Q: What are the target and the starting antibody Fv?

A: The target is a chromo domain-containing protein from Mycena rosella, possibly just one domain: MGTPNAAPGATDLRSAVEVESDNENDSDEEETGIEFFNGHRWESRRNLEFQVVWTDGDVTWEPLANVNDCAAMEEYLVHRNIDDPLLLSKHKFLINPALKATNA

The starting binder is: VH: QVQLQESGPGLVKPSETLSLTCTVSGGSVSGHDSSWIRQPPGKGLEWIGYITKSGFANYNPSLKSRVTISVDTAKNQFSLNLNSVTAADTAVYYCARDISLYGDDDDDDDDTMVWGQGTPVTVSS VL: DIVMTQSPLSLPVTPGEPASMSCRSSQSPEHKYRINPVDWYLQKPGQSPQLLIYLISERASGVSDRFSGSGSGTNFTLKISRVEAEDVGVYYCMQINPTIETFGPGTKVDIK

Predicted starting complex, target first:
């Protein structure tokens, strides 16, 4: 189980909901952040992706550029003793293989 | 073993369209990115563009206004069109099928890039 | 646009000895971690190019373990631990950024 962190600085790549006013408005607008990376894969020679577990429970594959500067990245790399994500194994890896991404 | 073969005209007049086709045999175009590269006489390699296995194309910015790459999975082919050619487009043109890293496949054939033998194209009046 | 440079442009070698060549990207880091893989290709005389190294350090299938790739920041190195006569040709590095591929000018390796 790899739940590295919820540290500040995580990039919220899916935050598209505006919150303009409070309380008496419909409260279905929300922000989401990154909980941790569950794994990685090389989708192609050009495209390293991470399986991201979001704070709202969604799981998606995201490209390196979208998730580059966040605490989840640092924790994932530290646990794998890697300091450059481009050196991650070419073989697909999942910490918890039961998690399924919604954007496979 | 997978083989790629370029086909098309070797001589194209200025201002016309260069059309080349790459035929894949012994393997599949599906599941792989597909690339075109060229080499002017006596010079180095120049990337033209690629089309991803999902159908999205990316092109060399210096050529993007004139170039189109497409895939025909039914014919197991991918193609290059380069419009409005000039003498500067004279080169050997190579097609290539990229390695595939996607999935859990143990097949070693997916760990190599396959190139065609190259086809010389001259742009001349 | 990034510019790739290679050094040396001409590399005379002696069979049996090691050889090394480098590649440099003009790319300024925009991201905390590198996002742009580098490949190495060999074009032997009269032949199509072939992929040697991808993802900075991964050997393509069928490539001798005499070849190794490494890199840090914008600097990348290809090494041949023991040169053989069939290693002659032009070695190109190529960087992906992020969807644009740029070849270096090549290092021509010849027997002394």
């Amino acid at each position: 189980m790899g739940t590295p962190n919820a540290a500040p600085g995580a990039t919220d790549l899916r935050s598209a909901v505006e919150v303009e006013s409070d309380n008496e408005n419909d409260s279905d607008e929300e922000e989401t952040g990154i909980e941790f990376f569950n794994g990685h894969r090389w989708e192609s020679r050009r495209n390293l992706e991470f399986q991201v577990v979001w704070t709202d429970g969604d799981v998606t594959w995201e490209p390196l550029a979208n998730v580059n500067d966040c605490a989840a990245m640092e924790e994932y790399l530290v646990h794998r003793n890697i300091d450059d994500p481009l050196l991650l194994s070419k073989h697909k890896f999942l910490i918890n293989p039961a998690l399924k991404a919604t954007n496979a | 073993q997978v083989q790629l073969q370029e086909s098309g005209p070797g001589l194209v007049k200025p201002s016309e369209t260069l059309s080349l086709t790459c035929t894949v045999s012994g393997g599949s175009v599906s599941g792989h990115d597909s690339s075109w590269i060229r080499q002017p006489p006596g010079k180095g390699l120049e990337w033209i563009g690629y089309i991803t296995k999902s159908g999205f194309a990316n092109y060399n910015p210096s050529l993007k206004s004139r170039v189109t790459i497409s895939v025909d999975t039914a014919k197991n082919q991918f193609s290059l069109n380069l419009n409005s050619v000039t003498a500067a487009d004279t080169a050997v043109y190579y097609c290539a099928r990229d390695i595939s890293l996607y999935g859990d496949d143990d097949d070693d054939d997916d760990d190599t890039m396959v190139w065609g033998q190259g086809t010389p194209v001259t742009v001349s009046s | 646009d990034i510019v790739m440079t290679q050094s040396p442009l001409s590399l005379p070698v002696t069979p049996g000895e090691p050889a090394s060549m480098s590649c440099r990207s003009s790319q300024s880091p925009e991201h905390k971690y590198r996002i742009n893989p580098v490949d190495w290709y060999l074009q032997k005389p009269g032949q199509s190019p072939q992929l040697l190294i991808y993802l900075i350090s991964e050997r393509a299938s069928g490539v001798s373990d005499r070849f190794s790739g490494s890199g840090s920041g914008t600097n990348f190195t290809l090494k041949i631990s023991r040169v053989e006569a069939e290693d002659v040709g032009v070695y190109y590095c190529m960087q992906i950024n992020p969807t644009i591929e740029t070849f270096g000018p090549g290092t021509k390796v010849d027997i002394k």

HC and LC mark the binder's heavy and light chains, each numbered sequentially. Residues without a chain label belong to the target.

Q: Where is the site?

A: It spans a strand from R41 to S44, loop residues R45, R46, N68, D84 and K90, and helical residues including L64, E74 and L86. All structures and binding effects here are computed, not measured, and may be mistaken.

Q: LC H31 rests on A65 and N68, LC I35 on L64 and A65, and LC I96 on R46. Do LC H31K, I35D and I96L strengthen binding?

A: No, predicted binding gets weaker. LC L96 adds R45, but LC K31 and D35 both lose A65. Charged side chains probably suit this small nonpolar patch poorly.

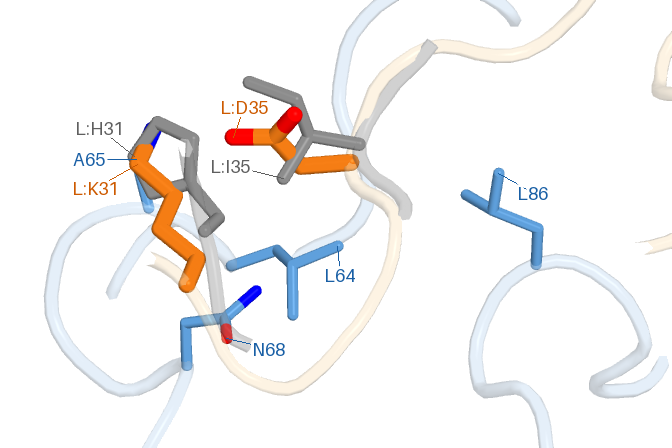
LC I35D and H31K near L64, A65, N68 and L86, with old side chains gray, new ones orange and target residues blue. Throughout, dashed lines are the polar contacts of just the one model drawn; only those that persist from model to model count as bonds in the text.

Q: HC D98 forms salt bridges with R45 and R46, HC M113 grazes R45, and LC I96 touches R46. What is the expected effect of HC D98L, HC M113E and LC I96V?

A: They are expected to diminish binding greatly. No reliable pose emerges. Removing the acid that pairs with both arginines is a plausible cause.

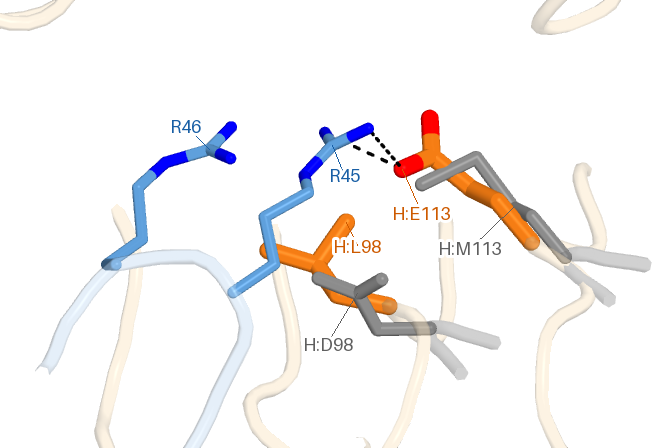
HC D98L and M113E near R45 and R46.

Q: LC H31 and I35 lie against L64, A65 and N68, while LC E101 pairs with R45 and R46. Are LC H31Y, I35L and E101D neutral together?

A: No, they are predicted to be beneficial, giving a new running best. LC Y31 and L35 keep the same partners, and the shorter LC D101 pairs only with R46. New hydrogen bonds, from LC Y33 to E74 and HC Y102 to R41, may contribute.

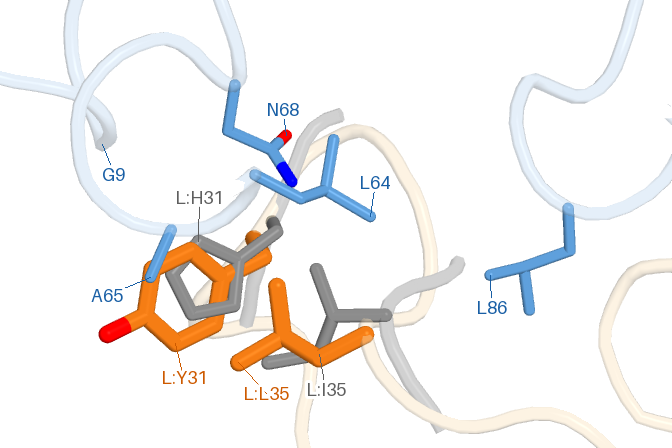
LC I35L and H31Y near L64, A65, N68 and L86.

Q: HC Y102 lies on R41 and E43, hydrogen bonding to R41. LC P37 touches W42 and L86, and LC D39 pairs with R45. Can I order HC Y102L, LC P37T and LC D39G without losing binding?

A: Yes, predicted binding improves, and this becomes the running best. HC L102 still covers R41 and E43, LC T37 only brushes R45 and L86, and LC G39 has no lasting contact. These contacts don't explain the gain.

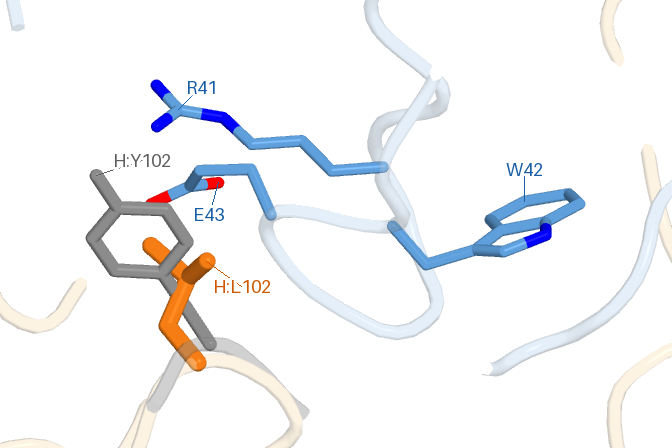
HC Y102L near R41, W42 and E43, with the old binder superimposed on the new pose.

Q: HC N58 has no steady partner, HC L102 covers R41 and E43, and LC Y31 covers A65 and N68. Do HC N58Q, HC L102M and LC Y31D strengthen binding?

A: No, binding weakens in the prediction. HC M102 keeps both partners, but LC D31 loses its own, and LC K32 loses its backbone hydrogen bond to N68. A short acid probably cannot replace the ring's packing.

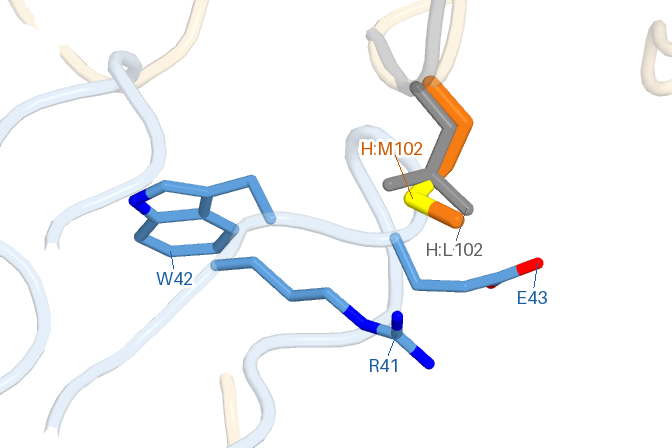
HC L102M near R41, W42 and E43.

Q: LC K32 pairs with E74, and LC Y33 nestles among N68, M73, L77 and P85. Both backbones hydrogen bond to N68. What should LC K32N and Y33T do, along with HC N58K at a position without contacts?

A: They are expected to reduce binding. None of the new residues holds a contact, and the pose moves. The shorter side chains likely cannot anchor this light-chain loop.

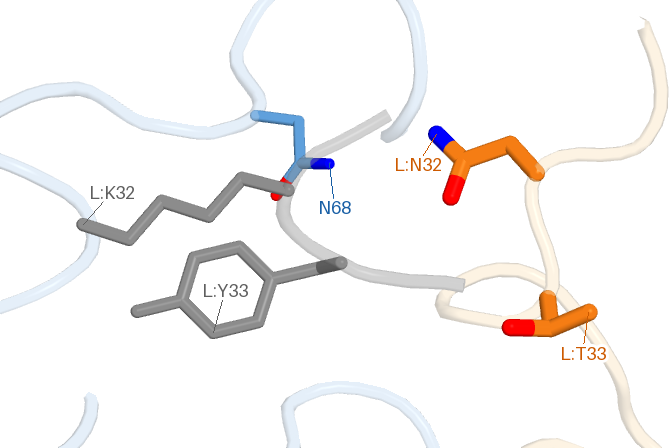
LC Y33T and K32N near N68, with the old binder superimposed on the new pose.

Q: LC K32 contacts N68, D69 and E74, LC R34 pairs with D84 and touches L86, and LC L55 meets W42 and K90. Are LC K32G, R34L and L55I neutral?

A: No, they are predicted to be very detrimental. The binder shifts: LC G32 loses its partners, LC L34 moves to L64, A65 and N68, and LC I55 trades K90 for R45. Losing the lysine's link to E74 may again matter.

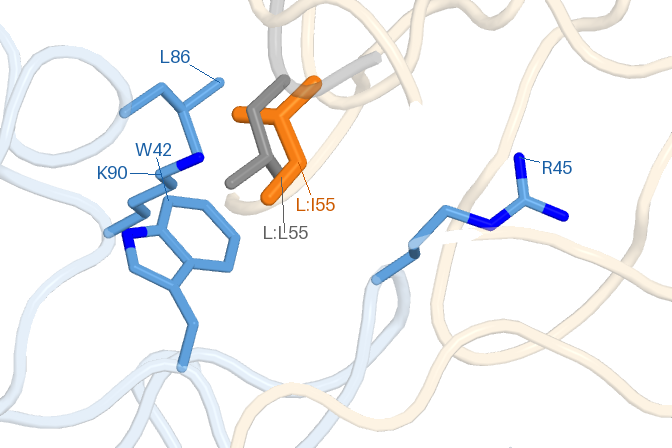
LC L55I near W42, R45, L86 and K90.

Q: HC A57 and N58 make no steady contacts, and LC T37 skims R45 and L86. Can I safely order HC A57T, HC N58S and LC T37P?

A: No, predicted binding drops sharply. LC P37 rests on L86, but the pose changes and HC D98 loses its salt bridge to R46. Proline may constrain the loop unfavorably, though the two heavy-chain substitutions cloud that reading.

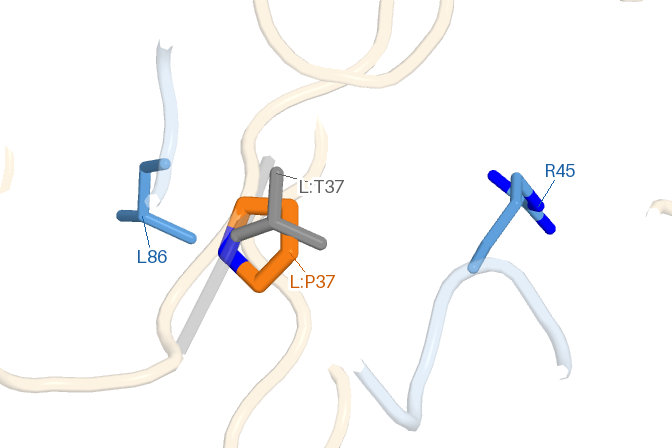
LC T37P near R45 and L86.

Q: HC D33 pairs with R46, HC F56 has no steady partner, and LC L55 meets W42 and K90. Do HC D33G, HC F56Y and LC L55I strengthen binding?

A: No, predicted binding stays about the same, and the running best stands. HC G33 gives up the salt bridge, while LC I55 touches W42 and R45. Other acids around R46 may cover the loss.

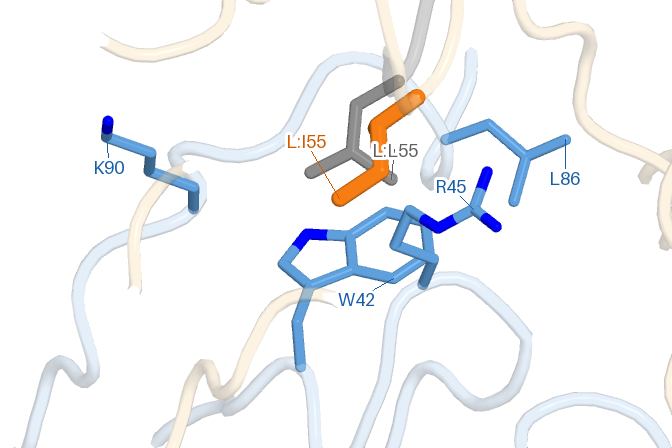
LC L55I near W42, R45, L86 and K90.

Q: HC A57 makes no contact, LC R34 meets D84 and L86, and LC L35 lies on L64 and A65. What is expected from HC A57M, LC R34K and LC L35F?

A: Binding is expected to diminish. LC K34 only grazes L86, LC F35 spreads across W42, R46, L64 and L86, and LC Y31 loses A65. The bulky ring may displace its neighbors, though the cause is unclear.

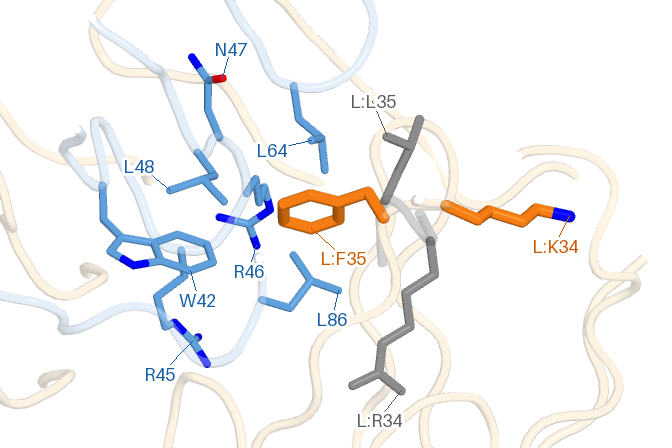
LC L35F and R34K near W42, R46, L64 and L86.

Q: HC L101 lies along W42, S44 and R45, LC R34 still meets D84 and L86, and LC S57 has no partner. Are HC L101I, LC R34E and LC S57I neutral?

A: No, the predicted effect is beneficial, and all three enter the running best. HC I101 adds K90, LC I57 brushes L87, and LC L35 settles on W42 and R46. Added nonpolar packing may outweigh losing two salt bridges, LC R34 to D84 and HC D98 to R46.

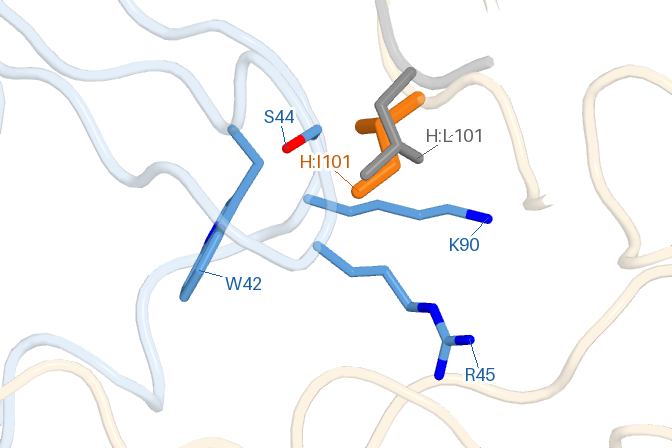
HC L101I near W42, S44, R45 and K90.

Q: HC L102 covers R41 and E43, LC R59 grazes K90, and LC D101 pairs with R46. Can I order HC L102R, LC R59Y and LC D101Y without losing binding?

A: No, predicted binding falls. HC R102 loses both partners, perhaps repelled by R41. LC Y59 still only grazes K90, and LC Y101 packs and hydrogen bonds with R46 but offers no countercharge.

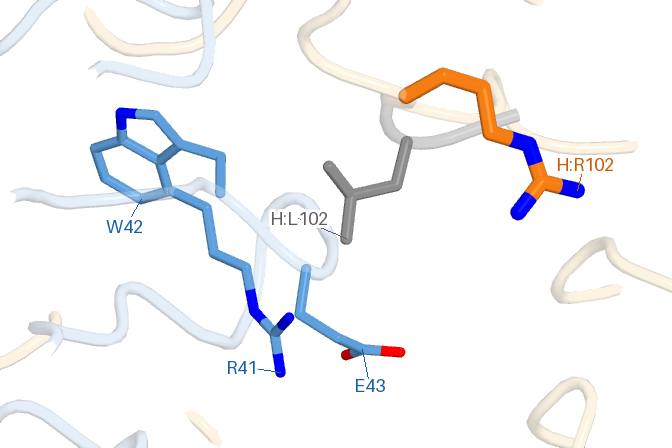
HC L102R near R41, W42 and E43.

Q: HC L102 covers R41 and E43, and LC T37 skims R45 and L86. Framework residue LC Y54 lies on R45 and K90, hydrogen bonding to K90. Do HC L102F, LC T37L and LC Y54W strengthen binding?

A: No, modelled binding gets much weaker. HC F102 keeps only E43, LC L37 presses on R46, and LC W54 lacks the hydrogen bond. LC Y33 also loses its bond to E74. Three larger side chains may crowd the interface.

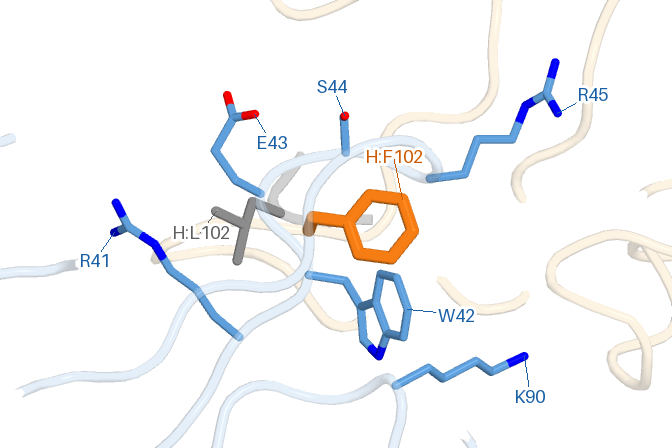
HC L102F near R41, W42 and E43.

Q: HC D33 pairs with R46, LC G39 grazes R45, and LC Y54 holds R45 and K90. What should HC D33T, LC G39N and LC Y54F do?

A: They are expected to diminish binding greatly. HC T33 loses R46, LC N39 only grazes R45, and LC F54 merely packs on K90. HC L102 also leaves R41 and E43. Since removing HC D33 was tolerated earlier, the missing tyrosine hydroxyl or added bulk at LC 39 seems likelier to blame.

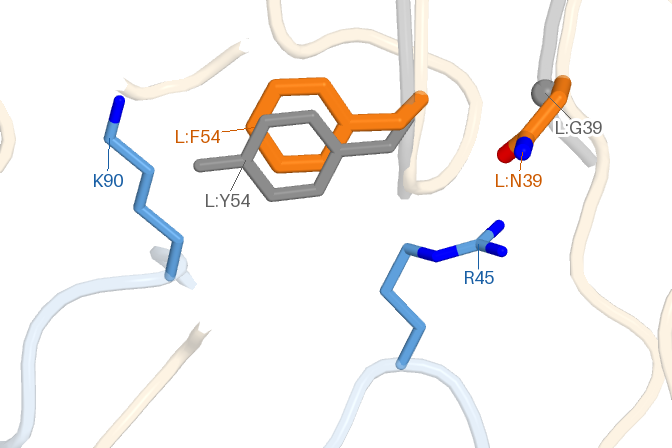
LC Y54F and G39N near R45 and K90.

Q: LC Y33 contacts N68, M73, E74, L77 and P85, LC L35 touches W42 and R46, and LC Y54 holds R45 and K90. Are LC Y33G, L35I and Y54S neutral?

A: No, they are predicted to be highly detrimental. LC I35 adds L48, but LC G33 makes only a backbone hydrogen bond with A65, and LC S54 keeps only R45. Removing both rings probably costs too much packing.

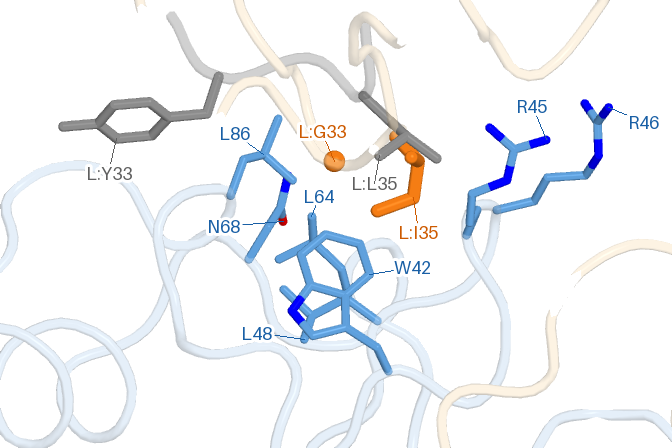
LC Y33G and L35I near W42, R46, L48 and N68, with the old binder superimposed on the new pose.

Q: Which design is best overall?

A: It carries HC L101I and Y102L, with LC H31Y, R34E, I35L, P37T, D39G, S57I and E101D. It is predicted to bind far better than the start, with a confidently modelled interface: VH: QVQLQESGPGLVKPSETLSLTCTVSGGSVSGHDSSWIRQPPGKGLEWIGYITKSGFANYNPSLKSRVTISVDTAKNQFSLNLNSVTAADTAVYYCARDISILGDDDDDDDDTMVWGQGTPVTVSS VL: DIVMTQSPLSLPVTPGEPASMSCRSSQSPEYKYELNTVGWYLQKPGQSPQLLIYLIIERASGVSDRFSGSGSGTNFTLKISRVEAEDVGVYYCMQINPTIDTFGPGTKVDIK

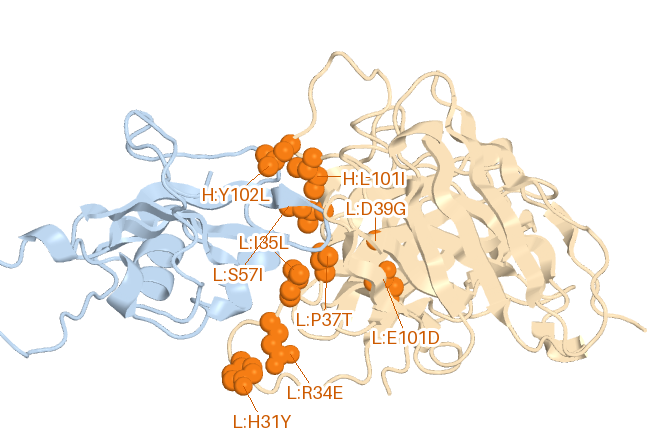
The final complex, with the target pale blue, the binder pale orange and substituted side chains as orange spheres.

Q: What does this target want from a binder?

A: The predictions favor acids at HC 98 and LC 101 facing R45 and R46, and aliphatic side chains at HC 101, HC 102 and LC 35 along R41 to R46. They favor tyrosine at LC 33, against M73, L77 and P85, and at LC 54, against R45 and K90, with lysine at LC 32 reaching E74.

They disfavor shrinking those anchors, putting lysine or aspartate at LC 31, aspartate at LC 35 or arginine at HC 102, and adding bulk at LC 35 or 37. Salt bridges from HC 33, LC 34 and LC 39 appear dispensable. Because substitutions always come in threes, each single-position preference remains an inference.